# Nanobody substitutions against a Polyangia DUF1330 protein

The target is a DUF1330 domain-containing protein from Polyangia, possibly one domain of a longer chain.

Target sequence: MGAEGRQHVLLVGLQVTDEASYARYRAGMMPILLSHGGAFGHDFVVARVLKGDERINRVFTLLFPDRAARERFFADPQYRAVRAELFEPAVAATFILGELEATAG

Starting nanobody, numbered sequentially along the chain: QVQLVESGGGLVQSGDSLRLSCTASGRISKILFNGWYRQAPGKRRELVADINYGGTTNYADSVKGRFTISRDNTKDTVYLQMNSLKPEDTAVYYCNATFEGAYRLYWGKGTQVTVSS

A model of the two together, with the target as the first chain:
């Protein structure tokens, strides 16, 4: 168990339209994400949207030790290159809910 | 299973030095990121220092010039050398890490550092 306190969490939904390119994106981005202290939390393929934007077919969380680590990751030129080559042609829509806080449990 | 264990904390006087260690154990692969964070009572956890696999470091402004993060990959251990300690450095210090092929950010349980004036 880690320390109690705020985690920097992004909740992301995607409309993935090219699964092969997206899989290559995941493989290429993962070591870069990890090198900034980032990691995936939950990671789902959406079976069916019950309410909301029906285009969403992938939902996941990204965890970072702080906001600066997140900003550093997304600004990383190596990440940006992988994103441009593999993510952008594979994903038609991105839905980012921004920063989230854990509720008292 | 991966565990991170911090050590080296304690009670010291203002101006003293301490060296914290954080050792990763279990089924571990290459460490891609290590960080030291601290939390004082009633405050949010804040970055102290971090280091990536390539050796790039970042420091909080409040510790620059006094603290040094380093890593010994042969021992799977990250260190925090804390010099010129001040009472405001009093906190529980936590290490964290990510590993190649793992999809989680791992945290240690923390070690207390108390600096008397």
């Amino acid at each position: 168990m880690g320390a109690e306190g705020r985690q920097h969490v992004l909740l992301v939904g995607l409309q993935v339209t090219d699964e092969a390119s997206y899989a290559r994106y995941r493989a290429g981005m993962m070591p870069i994400l990890l090198s900034h202290g980032g990691a995936f939390g939950h990671d789902f393929v959406v079976a069916r949207v019950l309410k909301g934007d029906e285009r969403i077919n992938r939902v996941f969380t990204l965890l970072f030790p702080d906001r600066a680590a997140r900003e550093r990751f997304f600004a990383d030129p190596q990440y940006r290159a992988v994103r441009a080559e593999l993510f952008e042609p594979a994903v038609a829509a991105t839905f980012i809910l921004g920063e989230l806080e854990a509720t008292a449990g | 299973q991966v565990q991170l264990v911090e050590s080296g904390g304690g009670l010291v006087q203002s101006g003293d030095s301490l060296r914290l260690s954080c050792t990763a154990s279990g089924r571990i692969s290459k460490i891609l990121f290590n960080g030291w964070y601290r939390q004082a009572p009633g405050k949010r956890r804040e970055l102290v220092a971090d280091i990536n696999y390539g050796g790039t470091t970042n420091y909080a402004d409040s510790v620059k010039g006094r603290f040094t993060i380093s890593r010994d990959n042969t021992k799977d251990t990250v260190y925090l050398q804390m010099n010129s300690l001040k009472p405001e450095d009093t906190a529980v210090y936590y290490c964290n890490a990510t590993f190649e092929g793992a999809y989680r950010l791992y945290w240690g349980k923390g070690t207390q550092v108390t600096v008397s004036s």

All structures and outcomes here are predictions from a model, with no experiment behind them.

## L105→K

Q: What does L105→K do in the binder's CDR3?

A: It is predicted to weaken binding greatly, so the starting design remains the parent, the best design so far. L105 rests against target P65, while the lysine mutant has no reliable placement. A charged tip probably makes a poor partner for proline's nonpolar ring.

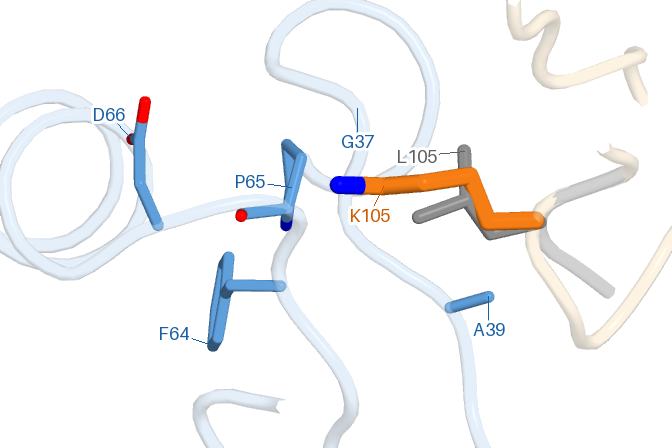
L105→K on the parent's pose near target F64, P65 and D66, with the old side chain gray, the new one orange and target residues blue. Dashes in these pictures mark polar contacts in a single prediction; some don't hold up in repeat predictions, and the text doesn't count them.

## N58→L + L105→A

Q: How does the binder fare with N58→L + L105→A?

A: It is far inferior by the score, and the model cannot dock it with confidence. In the parent, CDR2 residue N58 only grazes target R72. Alanine may be too short to replace leucine against target P65, but either substitution could be responsible.

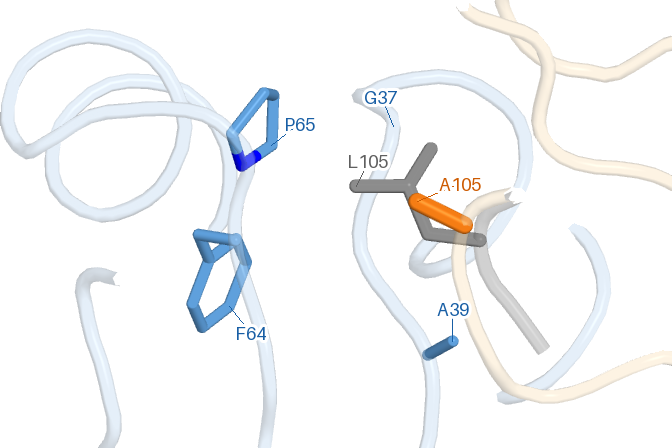
L105→A on the parent's pose near target G37, F64 and P65.

## D50→E + Y103→K

Q: What follows from D50→E in CDR2 together with Y103→K in CDR3?

A: The pair is computed to be unfavorable. E50 keeps the salt bridge to target R72, but K103 gives up tyrosine's contact with target M30 and merely brushes A39 and F40. Binder Y37 loses its hydrogen bond to target D66, and binder F33 leaves P65. New contacts, from binder R45 to target R6 and P65, apparently do not compensate.

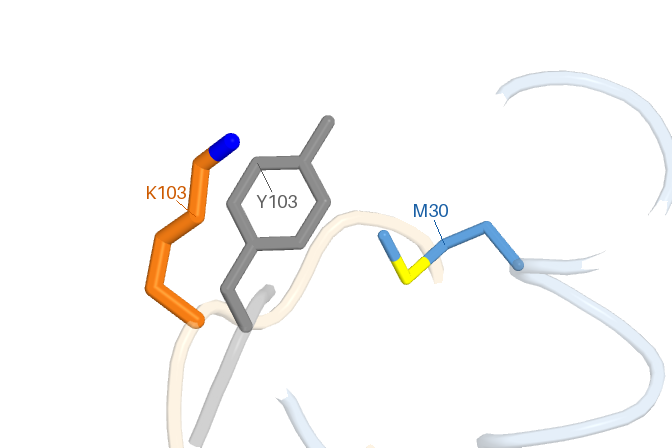
Y103→K beside target M30.

## Y53→G + Y103→N

Q: And Y53→G in CDR2 together with Y103→N?

A: This mutant is superior by the score and becomes the parent. Position 53 has no lasting target contact either way, and N103 trades target M30 for a light touch on F40 and G41. Binder L105 gains target Q7, G38 and L63, while binder R44 no longer lies near the like-charged target R6.

The Y37 and F33 contacts lost in the previous mutant are lost here too, so those losses cannot alone decide the outcome. The broader seat for L105 may help, though neither substitution can be credited separately.

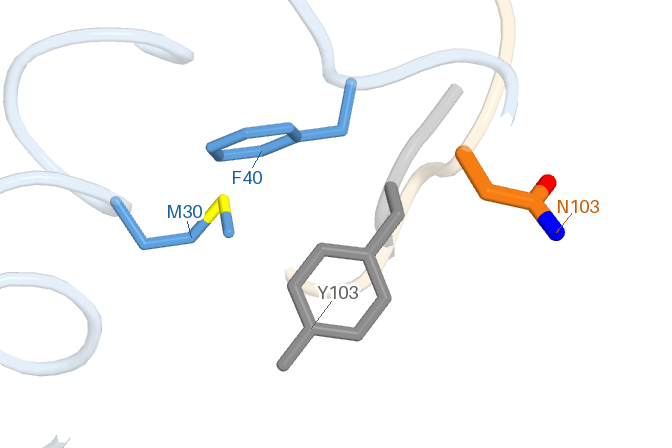
Y103→N near target M30 and F40.

## L105→Q

Q: How does L105→Q play out in this parent?

A: It is predicted to be strongly deleterious, leaving no dependable pose. Leucine now lies against target Q7, G38, L63, F64 and P65. This largely nonpolar patch probably offers glutamine's amide little in return for the water it would shed.

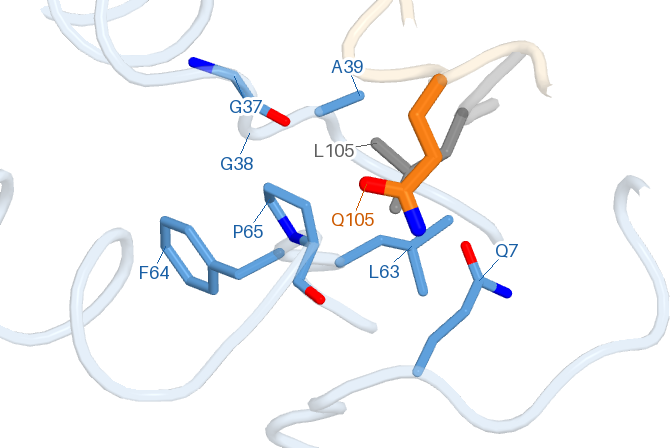
L105→Q on the parent's pose near target Q7, L63, F64 and P65.

## F99→L + R104→F

Q: What comes of F99→L + R104→F, both in CDR3?

A: Binding is predicted to weaken. Position 99 loses its faint contact with target L34. Where R104 skimmed target A39, F40 and L63, phenylalanine skims Q7 and L63, so its ring finds little to cover. Binder L105 gains a backbone hydrogen bond to target Q7, but binder T98 loses its bond to the target L34 backbone, which may be the costlier change.

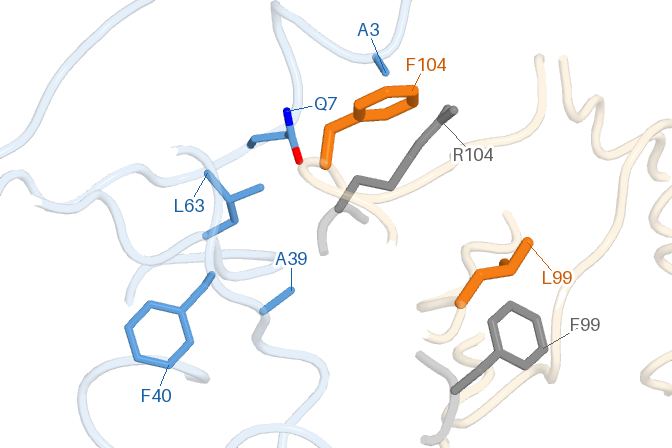
F99→L + R104→F with target Q7, A39, F40 and L63.

## L105→N

Q: What is the effect of L105→N?

A: It is computed to be highly unfavorable, and the complex becomes uncertain. Asparagine is close to leucine in size and shape, which suggests that the patch around target L63, F64 and P65 needs nonpolar character as well as fit.

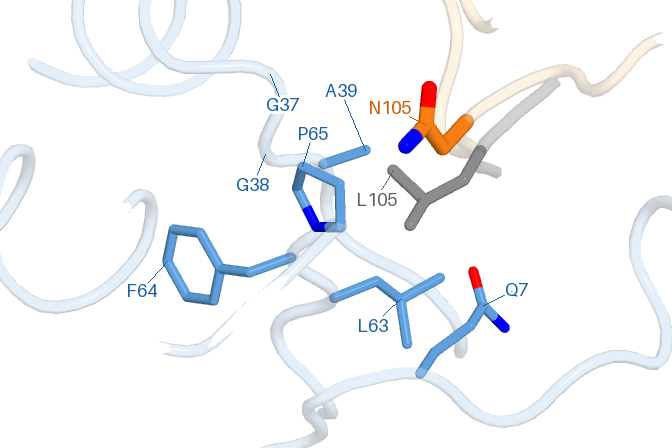
L105→N on the parent's pose near target L63, F64 and P65.

## F33→A

Q: Moving to CDR1, what does F33→A do?

A: The mutant is inferior by the score. F33 spans target S35, H36 and G37 at the end of a helix, whereas alanine reaches only S35. Binder L105 also loses target G38, L63 and F64. Binder Y37 regains its hydrogen bond to target D66 and binder R44 pairs with target E101, but these seem not to make up for the missing ring.

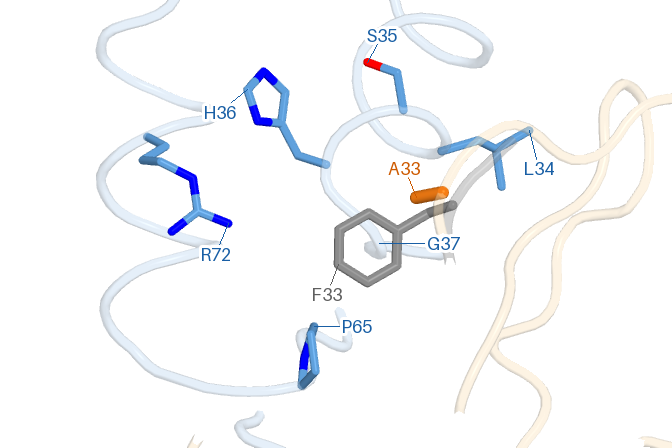
F33→A beside target S35, H36 and G37.

## T98→L

Q: What happens with T98→L in CDR3?

A: A large loss of binding is predicted, with no trustworthy placement on the target. T98 hydrogen-bonds to the backbone of target L34 and sits against G37. Leucine has no hydroxyl and is bulkier, so it may both forfeit the bond and crowd a close approach.

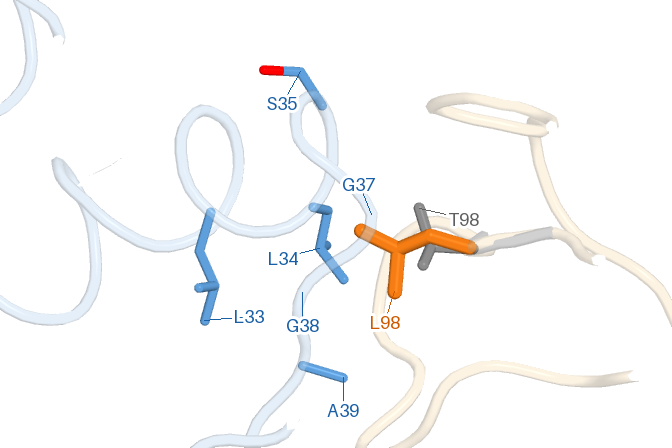
T98→L on the parent's pose near target L34, S35 and G37.

## N58→Y + F99→I

Q: How does N58→Y + F99→I compare with the parent?

A: It is far inferior by the score and cannot be placed reliably. N58 and F99 make only glancing contact, with target R72 and L34 respectively, so lost contacts hardly explain the result. Either residue might support the binder's own conformation.

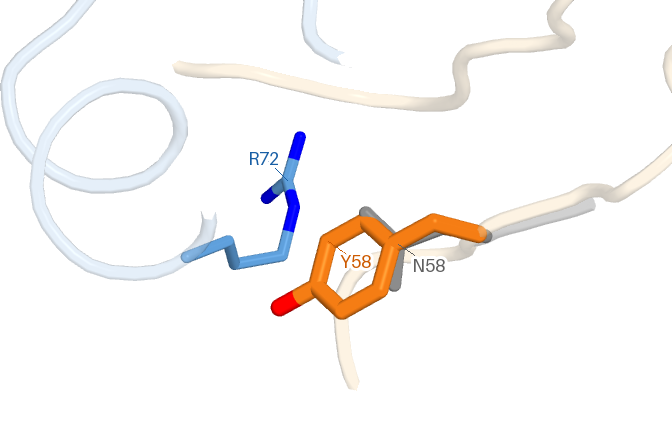
N58→Y near target R72.

## N52→S + N58→D

Q: What about N52→S + N58→D, both in CDR2?

A: The combination is predicted to be severely deleterious, and no convincing pose emerges. N52 lies against target S35, a contact the shorter serine might not keep. Aspartate near target R72 looks complementary, but it also adds negative charge near binder D50. All the mutants at position 58 fare badly, though each carries another substitution that could be the cause.

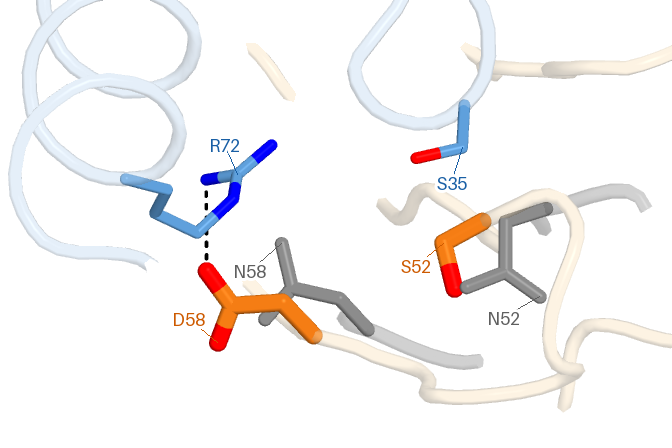
N52→S + N58→D near target S35 and R72.

## D50→L + L105→S

Q: Where does D50→L + L105→S leave the binder?

A: Its predicted binding is much weaker, and its position on the target is unresolved. Leucine cannot replace the salt bridge from D50 to target R72, and serine is small and polar for the patch around target P65. Either loss might suffice.

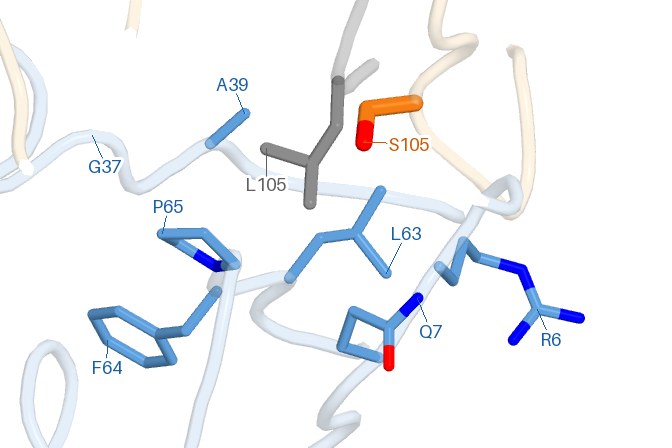
L105→S near target L63, F64 and P65.

## F33→V

Q: What does the model make of F33→V?

A: It is computed to be very unfavorable, with no credible pose. Valine is hydrophobic but probably cannot span target S35, H36 and G37 as a ring does. Since the smaller alanine still docks, valine's branching next to the backbone may be an added problem.

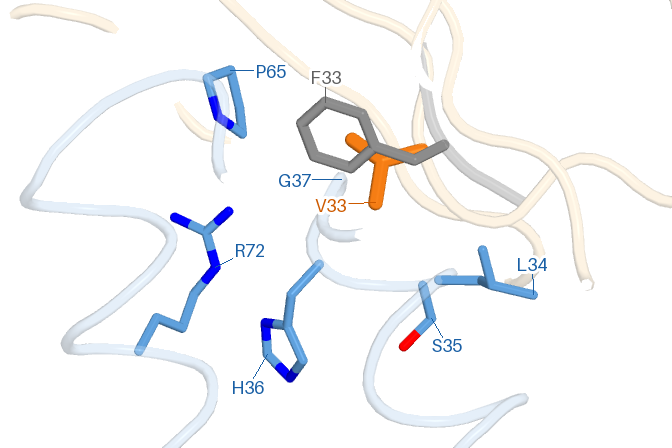
F33→V on the parent's pose near target S35, H36 and G37.

## L105→K in the Y53→G + Y103→N parent

Q: How does L105→K behave now that leucine has different surroundings?

A: Again it is predicted to weaken binding sharply, and the docking is unreliable. Leucine's contacts now extend beyond target P65 to L63 and F64, which presumably suit a charged group no better.

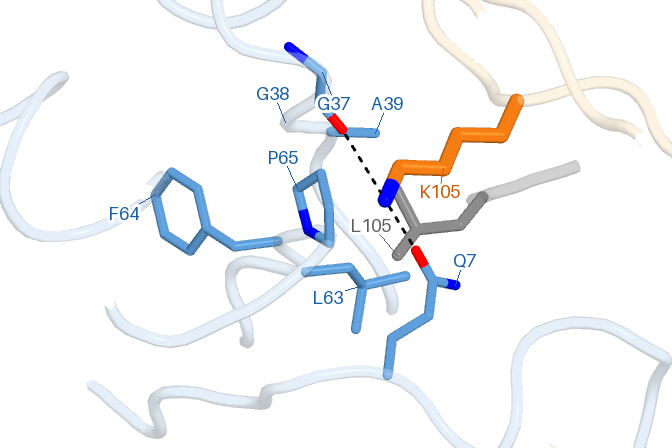
L105→K near target Q7, L63, F64 and P65.

## F33→Y

Q: What is the result of F33→Y?

A: It is predicted to be beneficial and is carried forward. Tyrosine keeps the ring contacts with target S35, H36 and G37. Binder N103 gains a hydrogen bond to the target F40 backbone, binder Y37 bonds to target D66 again, and binder T98 settles against target L34, while L105 loses target G38, L63 and F64.

The Y37, T98 and L105 changes also accompany alanine, so the advantage probably lies in keeping the ring while adding hydrogen bonds elsewhere. No target bond is evident for the new hydroxyl itself.

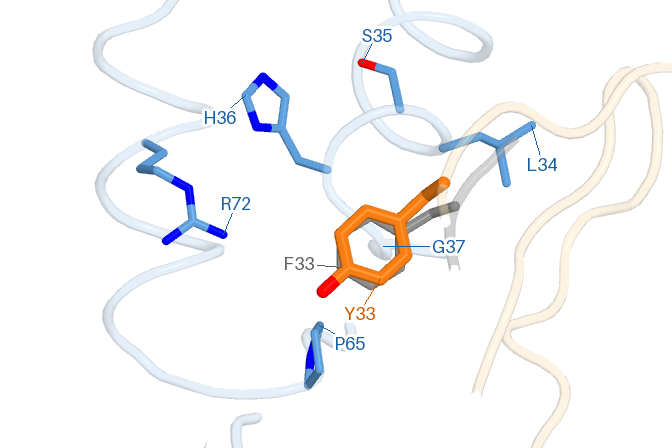
F33→Y beside target S35, H36 and G37.

## A102→R

Q: What does A102→R change in CDR3?

A: It is predicted to strengthen binding, and this mutant becomes the parent. Both residues only brush target L34. The gains lie in the framework, where binder R45 hydrogen-bonds to the target A3 backbone and binder W107 meets target E4. The effect therefore seems indirect, and the local contacts do not explain it.

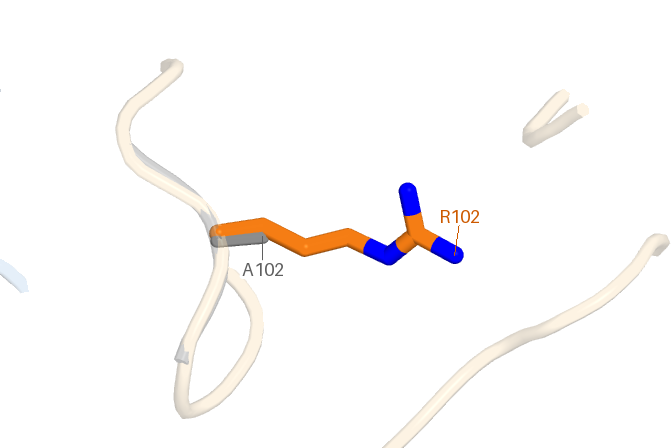
A102→R, with no target residue close enough to be drawn.

## D50→G

Q: What follows from D50→G alone?

A: The mutant is far inferior by the score. The salt bridge to target R72 disappears and the binder shifts. Binder R45 loses its hydrogen bonds to the backbone of target A3 and R6, and binder R104 loses its salt bridge to target E4. D50 thus appears to hold the whole binder in register.

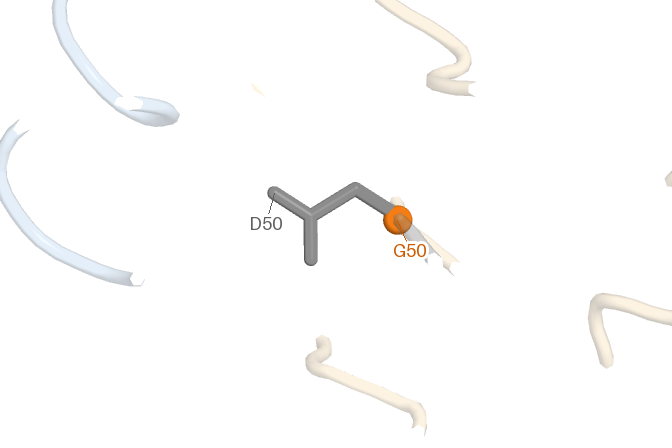
D50→G with the parent laid onto the mutant's pose and no target residue close enough to be drawn.

## R102→F

Q: And R102→F?

A: It is predicted to be neutral, so the parent stays. Phenylalanine grazes target L34 just as arginine does. Positive charge is therefore unlikely to explain arginine's advantage over alanine, and a larger side chain may be what matters.

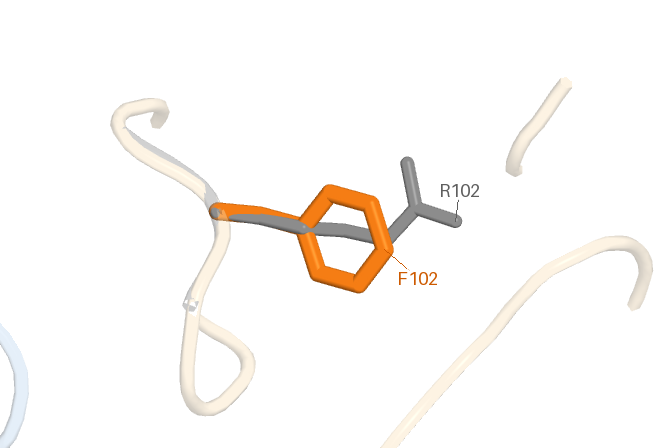
R102→F, with no target residue close enough to be drawn.

## The final design and what the target wants

The best design carries F33→Y + Y53→G + A102→R + Y103→N. It is far superior to the start by the score, and its interface is modelled with confidence.

Final sequence: QVQLVESGGGLVQSGDSLRLSCTASGRISKILYNGWYRQAPGKRRELVADINGGGTTNYADSVKGRFTISRDNTKDTVYLQMNSLKPEDTAVYYCNATFEGRNRLYWGKGTQVTVSS

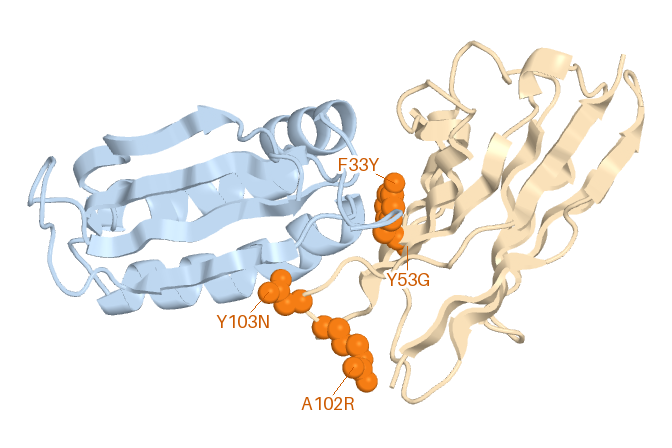
The final complex, with the target pale blue, the binder pale orange and the side chains that differ from the start as orange spheres.

The predictions favor an aromatic ring at binder position 33 across target S35 to G37, with tyrosine the best tried. They favor an acid at 50 for target R72, a small hydrogen-bonding threonine at 98 for the target L34 backbone, and leucine at 105 against target P65. Asparagine at 103, introduced together with G53, reaches target M30 and the F40 backbone, while position 102 accepts either arginine or phenylalanine.

Around this core, binder L32 meets target L34 and binder Y37 engages target P65 and D66. Binder R45, Y94, R104 and W107 hold the target's N-terminal loop, although these contacts were not tested one at a time.

The predictions argue against polar or charged residues at 105, small aliphatic ones at 33, leucine at 98 and removal of the charge at 50. Positions 52, 58 and 99 deserve caution despite their limited contacts, since every paired substitution involving them is computed to be unfavorable.